# Nanobody variants against an MmcQ/YjbR family protein

The target is an MmcQ/YjbR family DNA-binding protein from Alphaproteobacteria.

Target sequence: MRLRVDHVPASPRTPVSRFVHRPLDGPFHSATQFEPPFPGPVAGKGHPFWVLEHRGHELHFASPEEIAHVIEVLGQRALPKPRALGAQQAAVNSHWLSRMDKAWLSWKVRQEIVRKLTEVLA

Starting nanobody, numbered sequentially along the chain: EVQLVESGGGLVQPGGSLTLSCAASGSTSRILFMAWYRQAPGKKRELVAGIIIRNLIFYADSVKGRFTISRDNAKNSVYLQMNSLRAEDTAVYYCAVRLTYDIDDRHWGQGTLVTVSS

Predicted complex (target, then binder):
Amino acid sequence: MRLRVDHVPASPRTPVSRFVHRPLDGPFHSATQFEPPFPGPVAGKGHPFWVLEHRGHELHFASPEEIAHVIEVLGQRALPKPRALGAQQAAVNSHWLSRMDKAWLSWKVRQEIVRKLTEVLA
Amino acid sequence: EVQLVESGGGLVQPGGSLTLSCAASGSTSRILFMAWYRQAPGKKRELVAGIIIRNLIFYADSVKGRFTISRDNAKNSVYLQMNSLRAEDTAVYYCAVRLTYDIDDRHWGQGTLVTVSS
Repeated sequence: MRLRVDHVPASPRTPVSRFVHRPLDGPFHSATQFEPPFPGPVAGKGHPFWVLEHRGHELHFASPEEIAHVIEVLGQRALPKPRALGAQQAAVNSHWLSRMDKAWLSWKVRQEIVRKLTEVLA
Repeated sequence: EVQLVESGGGLVQPGGSLTLSCAASGSTSRILFMAWYRQAPGKKRELVAGIIIRNLIFYADSVKGRFTISRDNAKNSVYLQMNSLRAEDTAVYYCAVRLTYDIDDRHWGQGTLVTVSS
């Protein structure tokens, strides 16, 4: 399991972003101000963009707040079971958790994800 | 340039309490992350608690419910309230900050010794 920080020219968005960052000046996709804000560019580099890679799959993060949110969710021993999620499938299918590869959802792998992401935050 | 000054360490009995303080000075407008680490003799330095932009707070499992991190943005200071101290909490406690998103760019204080002993 490998973590890197890339820098990109424009402020990125990820499947997690809309569950963490609330737009202040319009719809999410056209907004320029958010609470909490996305990181501004690092001079000479660009905007930070985190990538956690494991077994050919990636998790992407646009901010430390997105990382912390995913830590909090995946750190719970009991996630909603697929059967319970199926009853609300339209809303669940739009959630970043429902888009995760099933290989990442085991308790053992989630604990590794949480440990790795925690290193970013400290 | 950022300078960190820790204070508040000392000798305390098991079950006691201490408050650690870390004041940051210099180019502090760009501090992104503030944290407390500790290092016991013969062990690696480990994260104890962190406070990330605004109110995002993290604790190591070994200290949850006993330690509380807090921040005074006006003073560029971070505090660690340590309650219900145990012998295994004995360590040198380090304040750390990051000015970038790179985890290798930490700035460290000199450390303050906490000894929990009967």

All structures and binding effects here are computed predictions, not measurements.

## Step 1: L56→I and R98→L

With L56→I and R98→L, predicted binding is reduced relative to the starting design, our first reference. Binder L56, in CDR2, rests against target A68, while R98, in CDR3, hydrogen-bonds to the backbone of target V120 and A122. A leucine side chain cannot make those bonds, but the variant has no reliable pose and either change could be responsible.

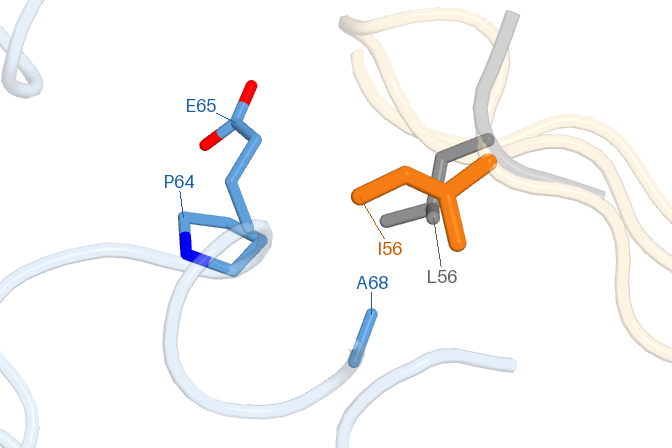
L56→I near target P64, E65 and A68, with the old side chain gray, the new one orange and target residues blue. Dashes in these pictures mark polar contacts in a single prediction; the text follows the consensus of the predictions, so the two can differ.

## Step 2: I53→K and R98→M

I53→K with R98→M comes out behind in the prediction. Binder I53, in CDR2, only grazes target E65. Lysine might pair with that acid, but no dependable placement emerges to show it. Meanwhile, methionine gives up the hydrogen-bond donors of binder R98.

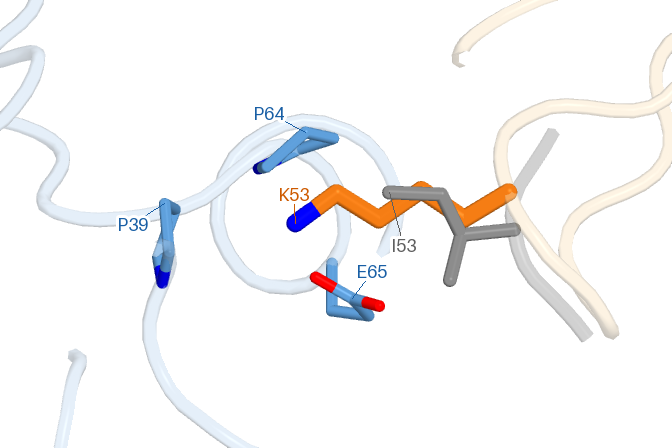
I53→K beside target P39, P64 and E65.

## Step 3: F58→V

F58→V is predicted to be helpful. In CDR2, phenylalanine lies against target T118; valine keeps that contact and also reaches L121 on the same helix. Elsewhere, binder A35 meets target A122, and binder R54 forms a salt bridge with target E65. The smaller side chain may let the surfaces settle closer. This variant becomes the reference.

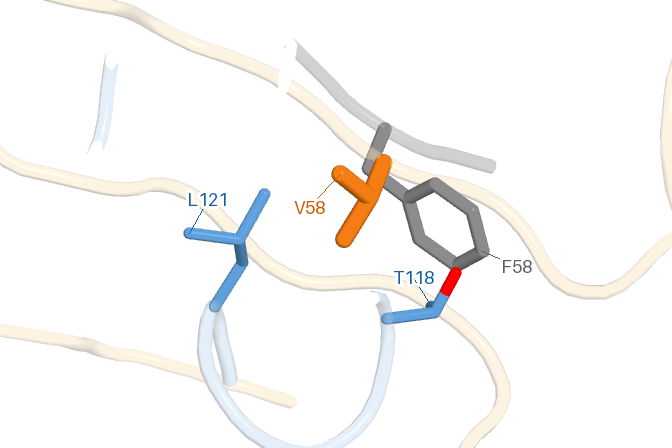
F58→V with target T118 and L121.

## Step 4: R54→Y and D102→Y

R54→Y and D102→Y leave predicted binding essentially unchanged. Binder position 54 loses its contact with target P37 and its bridge to E65. In CDR3, D102 hardly reaches target V5, whereas Y102 lies against target P39, V42 and P48. The binder shifts, and its R30 takes over the bridge to E65. Gains and losses may cancel, and the reference stays.

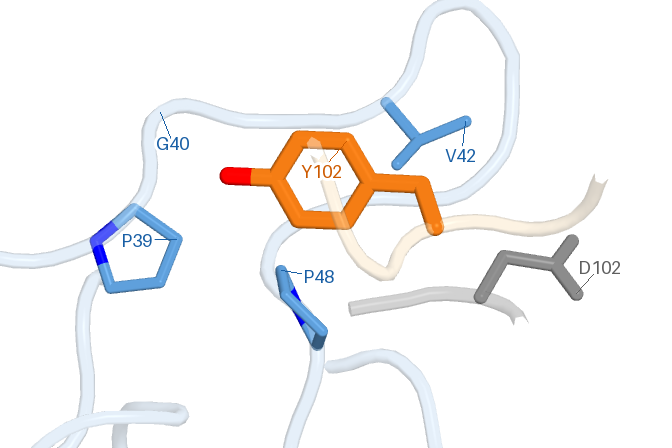
D102→Y with target P39, G40, V42 and P48.

## Step 5: R54→Y and L56→K

Computed binding goes down sharply when R54→Y is paired with L56→K. In the reference, binder R54 bridges to target E65, and L56 sits against helical target residues E65 and A68. The variant cannot be placed reliably. Since step 4 tolerates Y54, suspicion falls on burying a charged lysine, although Y102 may compensate in that earlier pair.

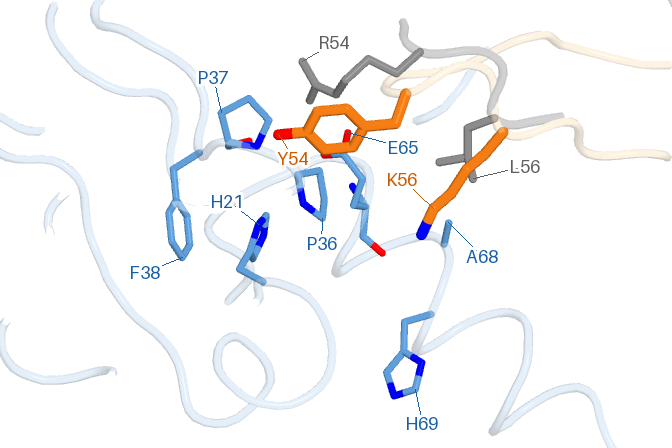
R54→Y and L56→K near target P37, E65, A68 and H69.

## Step 6: Y101→S

Y101→S is predicted to be harmless. The CDR3 tyrosine covers target V42, P48 and W50, while serine holds no lasting contact. The binder repositions, losing some contacts around target L121 and A122 but bringing its L32 onto target P64 and I53 onto E65. That may offset the missing ring. The reference keeps Y101.

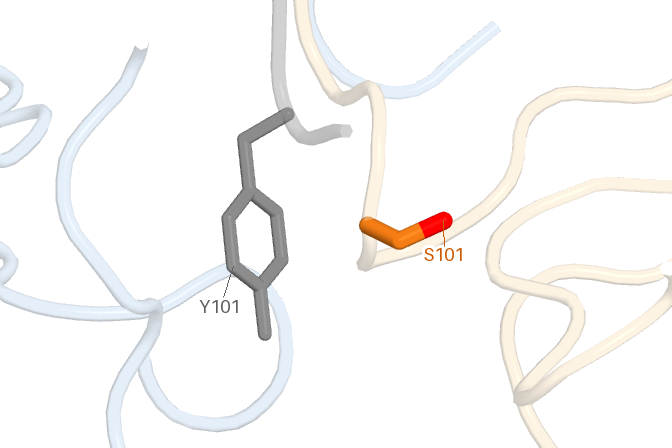
Y101→S, with no target residue near enough to draw.

## Step 7: I52→L

I52→L reduces predicted binding. Binder I52, in CDR2, presses against target L121, and the leucine variant has no well-defined pose. These side chains are equal in size and both nonpolar, so the fit probably depends on where the chain branches.

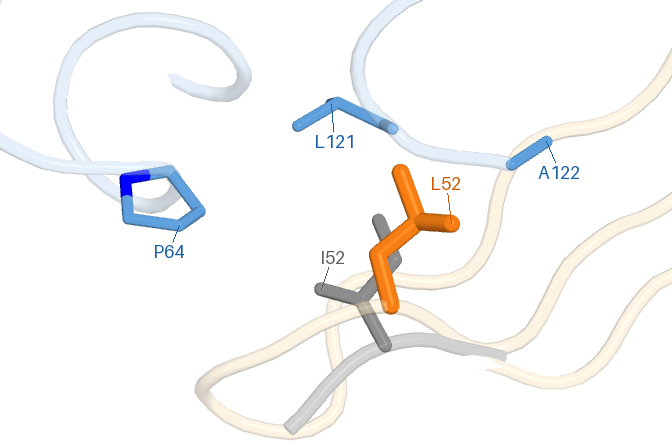
I52→L near target P64, L121 and A122.

## Step 8: I52→V and R98→L

Together, I52→V and R98→L fall far behind in the prediction. Valine shortens the side chain touching target L121, and leucine removes the donors to the backbone of target V120 and A122. Both changes act on the end of the target chain, but their shares cannot be separated, and the new geometry is uncertain.

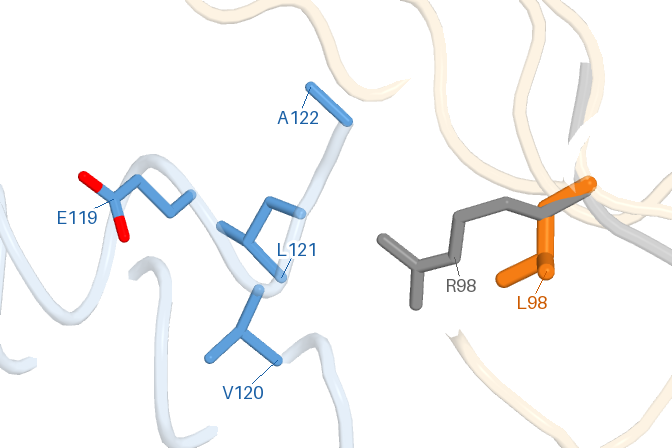
R98→L beside target E119, V120, L121 and A122.

## Step 9: A35→W

A35→W is predicted to be very harmful. Binder A35, in CDR1, already touches target A122 with just a methyl group. Tryptophan probably has no room there, which would explain why no convincing complex emerges.

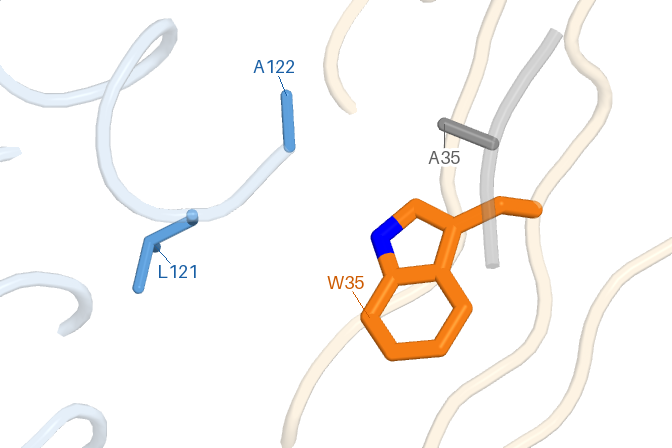
A35→W with target L121 and A122.

## Step 10: F33→Y and R54→Y

Predicted binding is greatly reduced by F33→Y with R54→Y. Binder F33, in CDR1, leans on target L121, and R54 contacts target P37 and E65. The variant's placement is unresolved. An added hydroxyl may crowd position 33, though losing the salt bridge could also contribute.

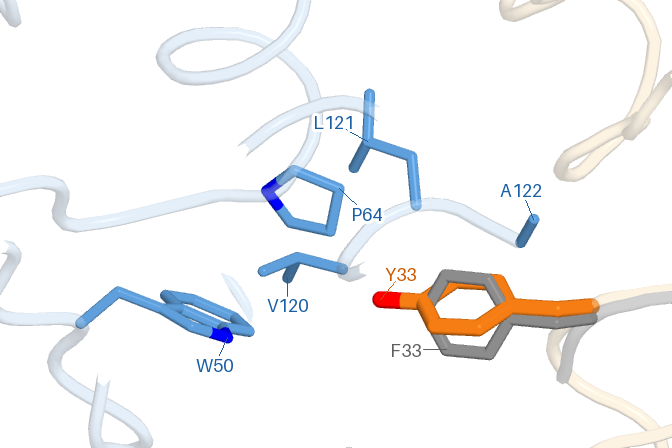
F33→Y among target W50, P64, V120, L121 and A122.

## Step 11: Y101→D

With Y101→D, computed binding drops steeply. The ring that meets target V42, P48 and W50 is gone, and no trustworthy pose remains. Serine also removes that ring without a penalty, so the likelier problem is a negative charge beside this largely nonpolar patch.

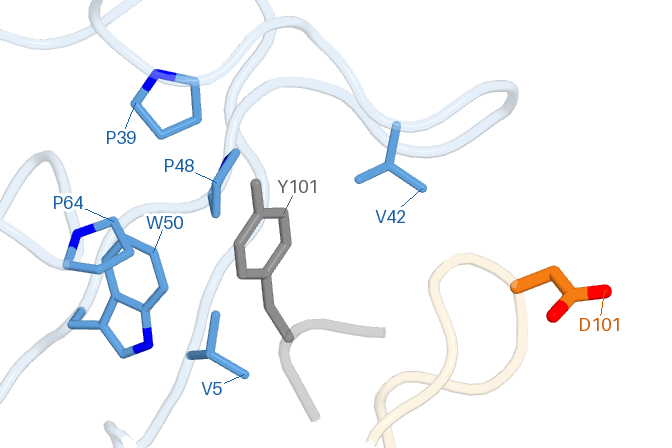
Y101→D near target V42, P48, W50 and P64.

## Step 12: R98→M

R98→M alone comes out far behind in the prediction. This isolates the binder arginine that bonds to the backbone of target V120 and A122. Methionine is long and flexible too, yet yields no settled pose. Carbonyls at a helix end lack their usual hydrogen-bond partners, so a positive donor probably suits this spot.

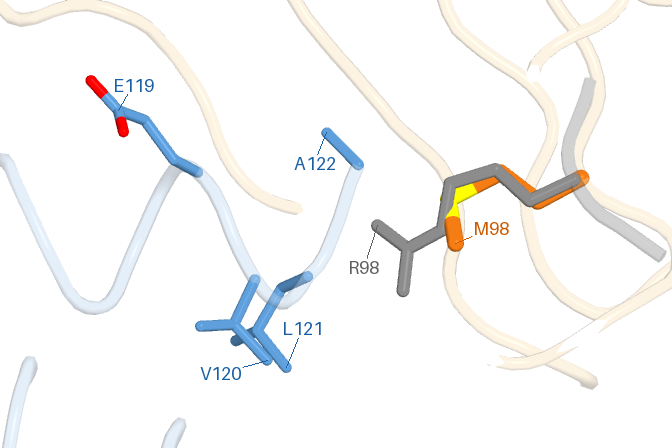
R98→M beside target E119, V120, L121 and A122.

## Step 13: F33→S

F33→S greatly improves predicted binding. Where phenylalanine leans on target L121, serine hydrogen-bonds to that residue's backbone. The binder shifts, bringing its I52 onto target A122 and I53 onto target P64 and E65. In exchange, binder R54 gives up target P37 and the E65 bridge, and Y101 leaves target P48.

A small polar side chain seems to allow a closer fit while satisfying exposed backbone. This variant, carrying S33 and V58, is now the reference.

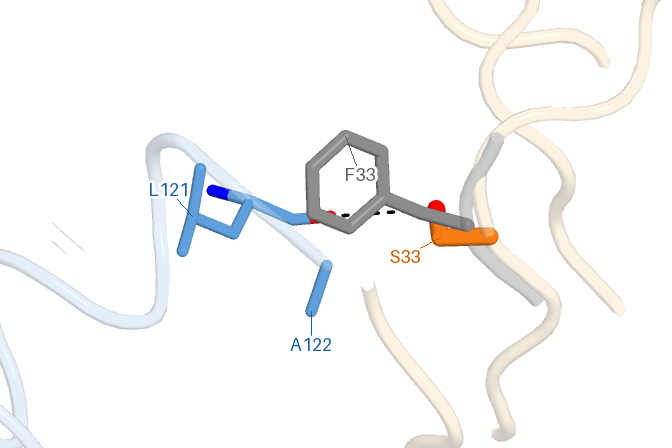
F33→S with target L121 and A122.

## Step 14: R98→L

Computed binding falls a long way with R98→L. Binder R98 now hydrogen-bonds to the backbone of target E119, V120 and A122, while leucine merely rests against target L121. The bond from framework D61 to target Q111 also disappears. As with methionine, a nonpolar chain appears to be a poor substitute for a charged donor.

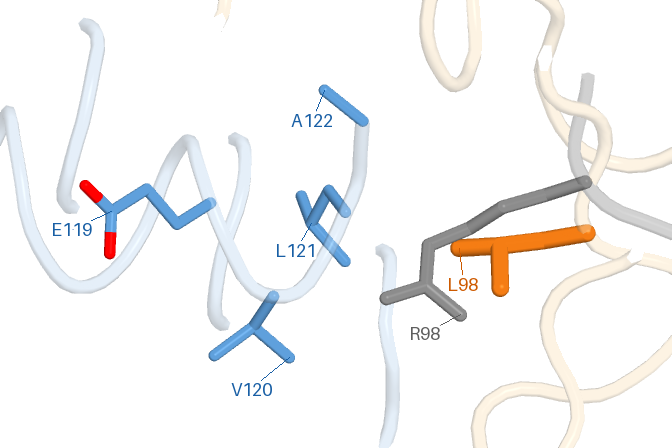
R98→L with target E119, V120, L121 and A122.

## Step 15: S33→D and V58→Y

The combination of S33→D and V58→Y is predicted to be strongly harmful. Binder S33 bonds to the backbone of target L121, and V58 touches target T118. Aspartate cannot donate a hydrogen bond as serine does, and tyrosine restores the bulk removed in step 3. Either could explain the result, and the variant gives no clear pose.

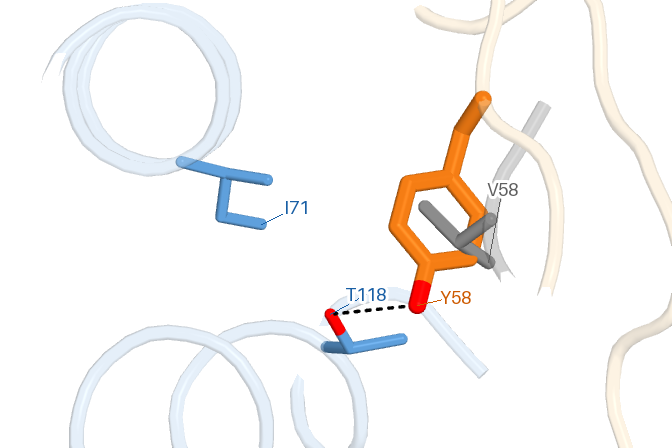
V58→Y near target I71 and T118.

## Step 16: R54→D

R54→D lowers computed binding. In this reference, binder R54 only brushes target E65, and aspartate finds no consistent partner. Farther off, binder D61 loses target Q111, while R98 loses its bond to target E119 and its packing against A122. Local contacts explain little here, though repulsion from target E65 is plausible.

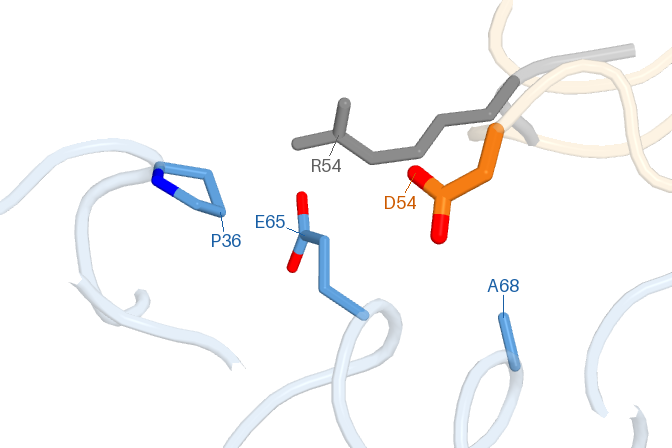
R54→D near target P36, E65 and A68.

## Step 17: R98→K and I103→L

R98→K with I103→L comes out ahead in the prediction. Lysine retains the positive charge but lies along target V120, L121 and A122 without arginine's backbone bonds. In CDR3, position 103 moves from target R4 and V5 to L3 and R4 on the same strand. Binder Y101 gains a backbone hydrogen bond to target W50 and packing against W50 and V120.

Neither change can be credited alone, but charge may matter more at position 98 than particular hydrogen bonds. Both changes enter the reference.

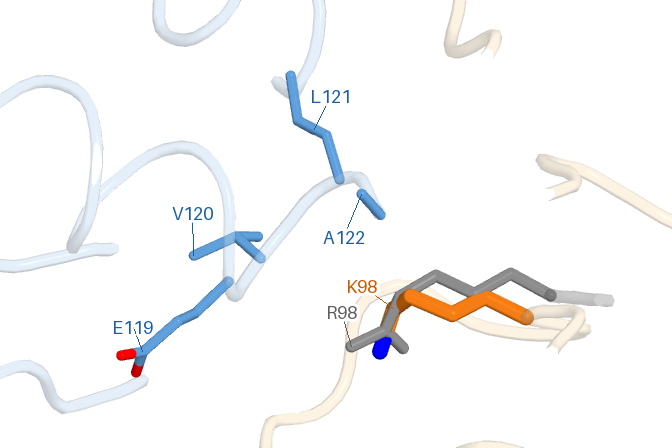
R98→K with target E119, V120, L121 and A122.

## Step 18: S33→R

Predicted binding is much reduced by S33→R. Binder S33 sits close enough to bond to the backbone of target L121. Arginine is also a donor, but its length and charge probably do not suit that space, and the variant has no credible placement.

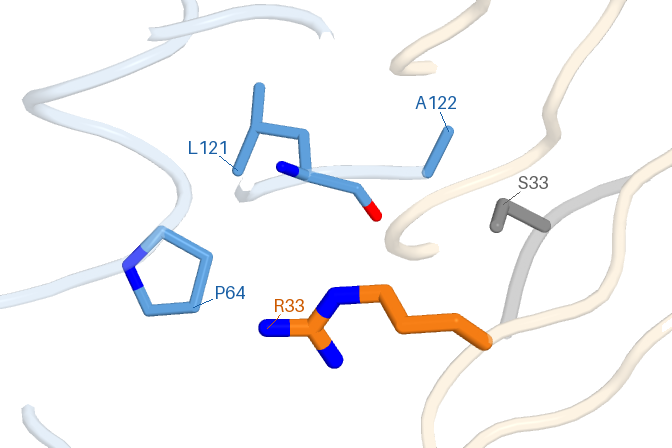
S33→R near target P64, L121 and A122.

## Step 19: R54→N and K98→Y

R54→N with K98→Y lands far behind in the prediction. In the reference, binder R54 forms a salt bridge with target E72, and K98 lies along target V120 through A122. Both positive charges vanish, and the pose becomes uncertain. Earlier uncharged replacements make position 98 a likely contributor, though this pair does not isolate it.

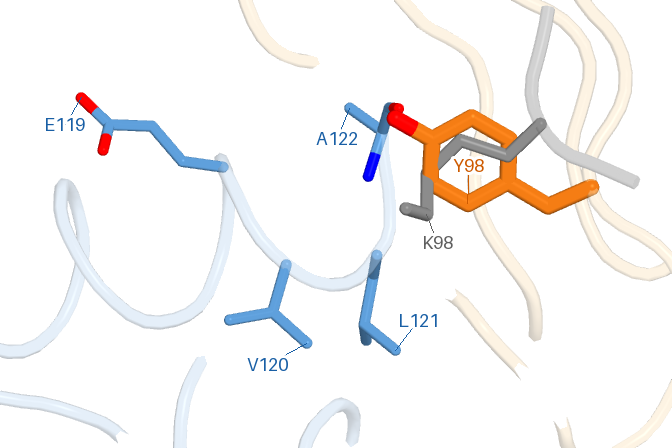
K98→Y beside target E119, V120, L121 and A122.

## The resulting design

The best design is the reference from step 17, carrying F33→S, F58→V, R98→K and I103→L. Its predicted binding is greatly improved over the start, and its interface is modelled with confidence.

Final sequence: EVQLVESGGGLVQPGGSLTLSCAASGSTSRILSMAWYRQAPGKKRELVAGIIIRNLIVYADSVKGRFTISRDNAKNSVYLQMNSLRAEDTAVYYCAVKLTYDLDDRHWGQGTLVTVSS

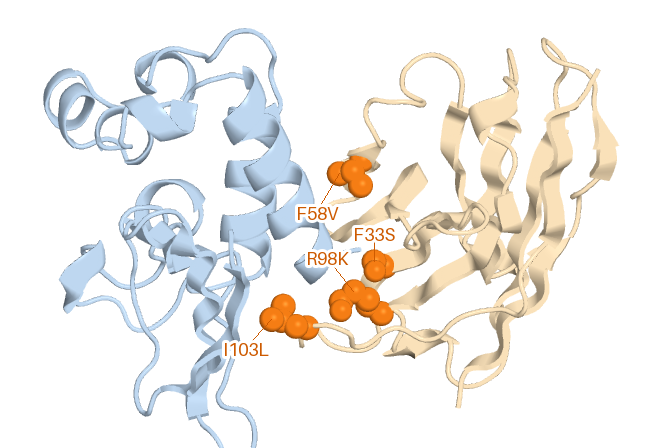
The whole final complex, with the target pale blue, the binder pale orange and side chains that differ from the start as orange spheres.

## What this target wants from a binder

The predictions favor a close fit around target T118 through A122, where the last helix and the sequence shown both end. Binder position 33 does best with a small, neutral hydrogen-bonding side chain, serine, and position 98 with a positive one, lysine or arginine. Compact nonpolar residues suit binder positions 35, 52 and 58, while binder Y37, L47 and R106 also contact target A122.

Around this core, binder I53 and L56 supply nonpolar packing on the target helix spanning P64 to E72, whose acids appear to favor arginine over aspartate at binder position 54. Binder Y101 meets target W50, although serine is tolerated in an earlier reference, and binder L103 meets target L3 and R4.

The predictions argue against uncharged replacements at binder position 98, bulky residues at 33, 35 or 58, aspartate at 54 or 101, and even the modest change from isoleucine to leucine at 52.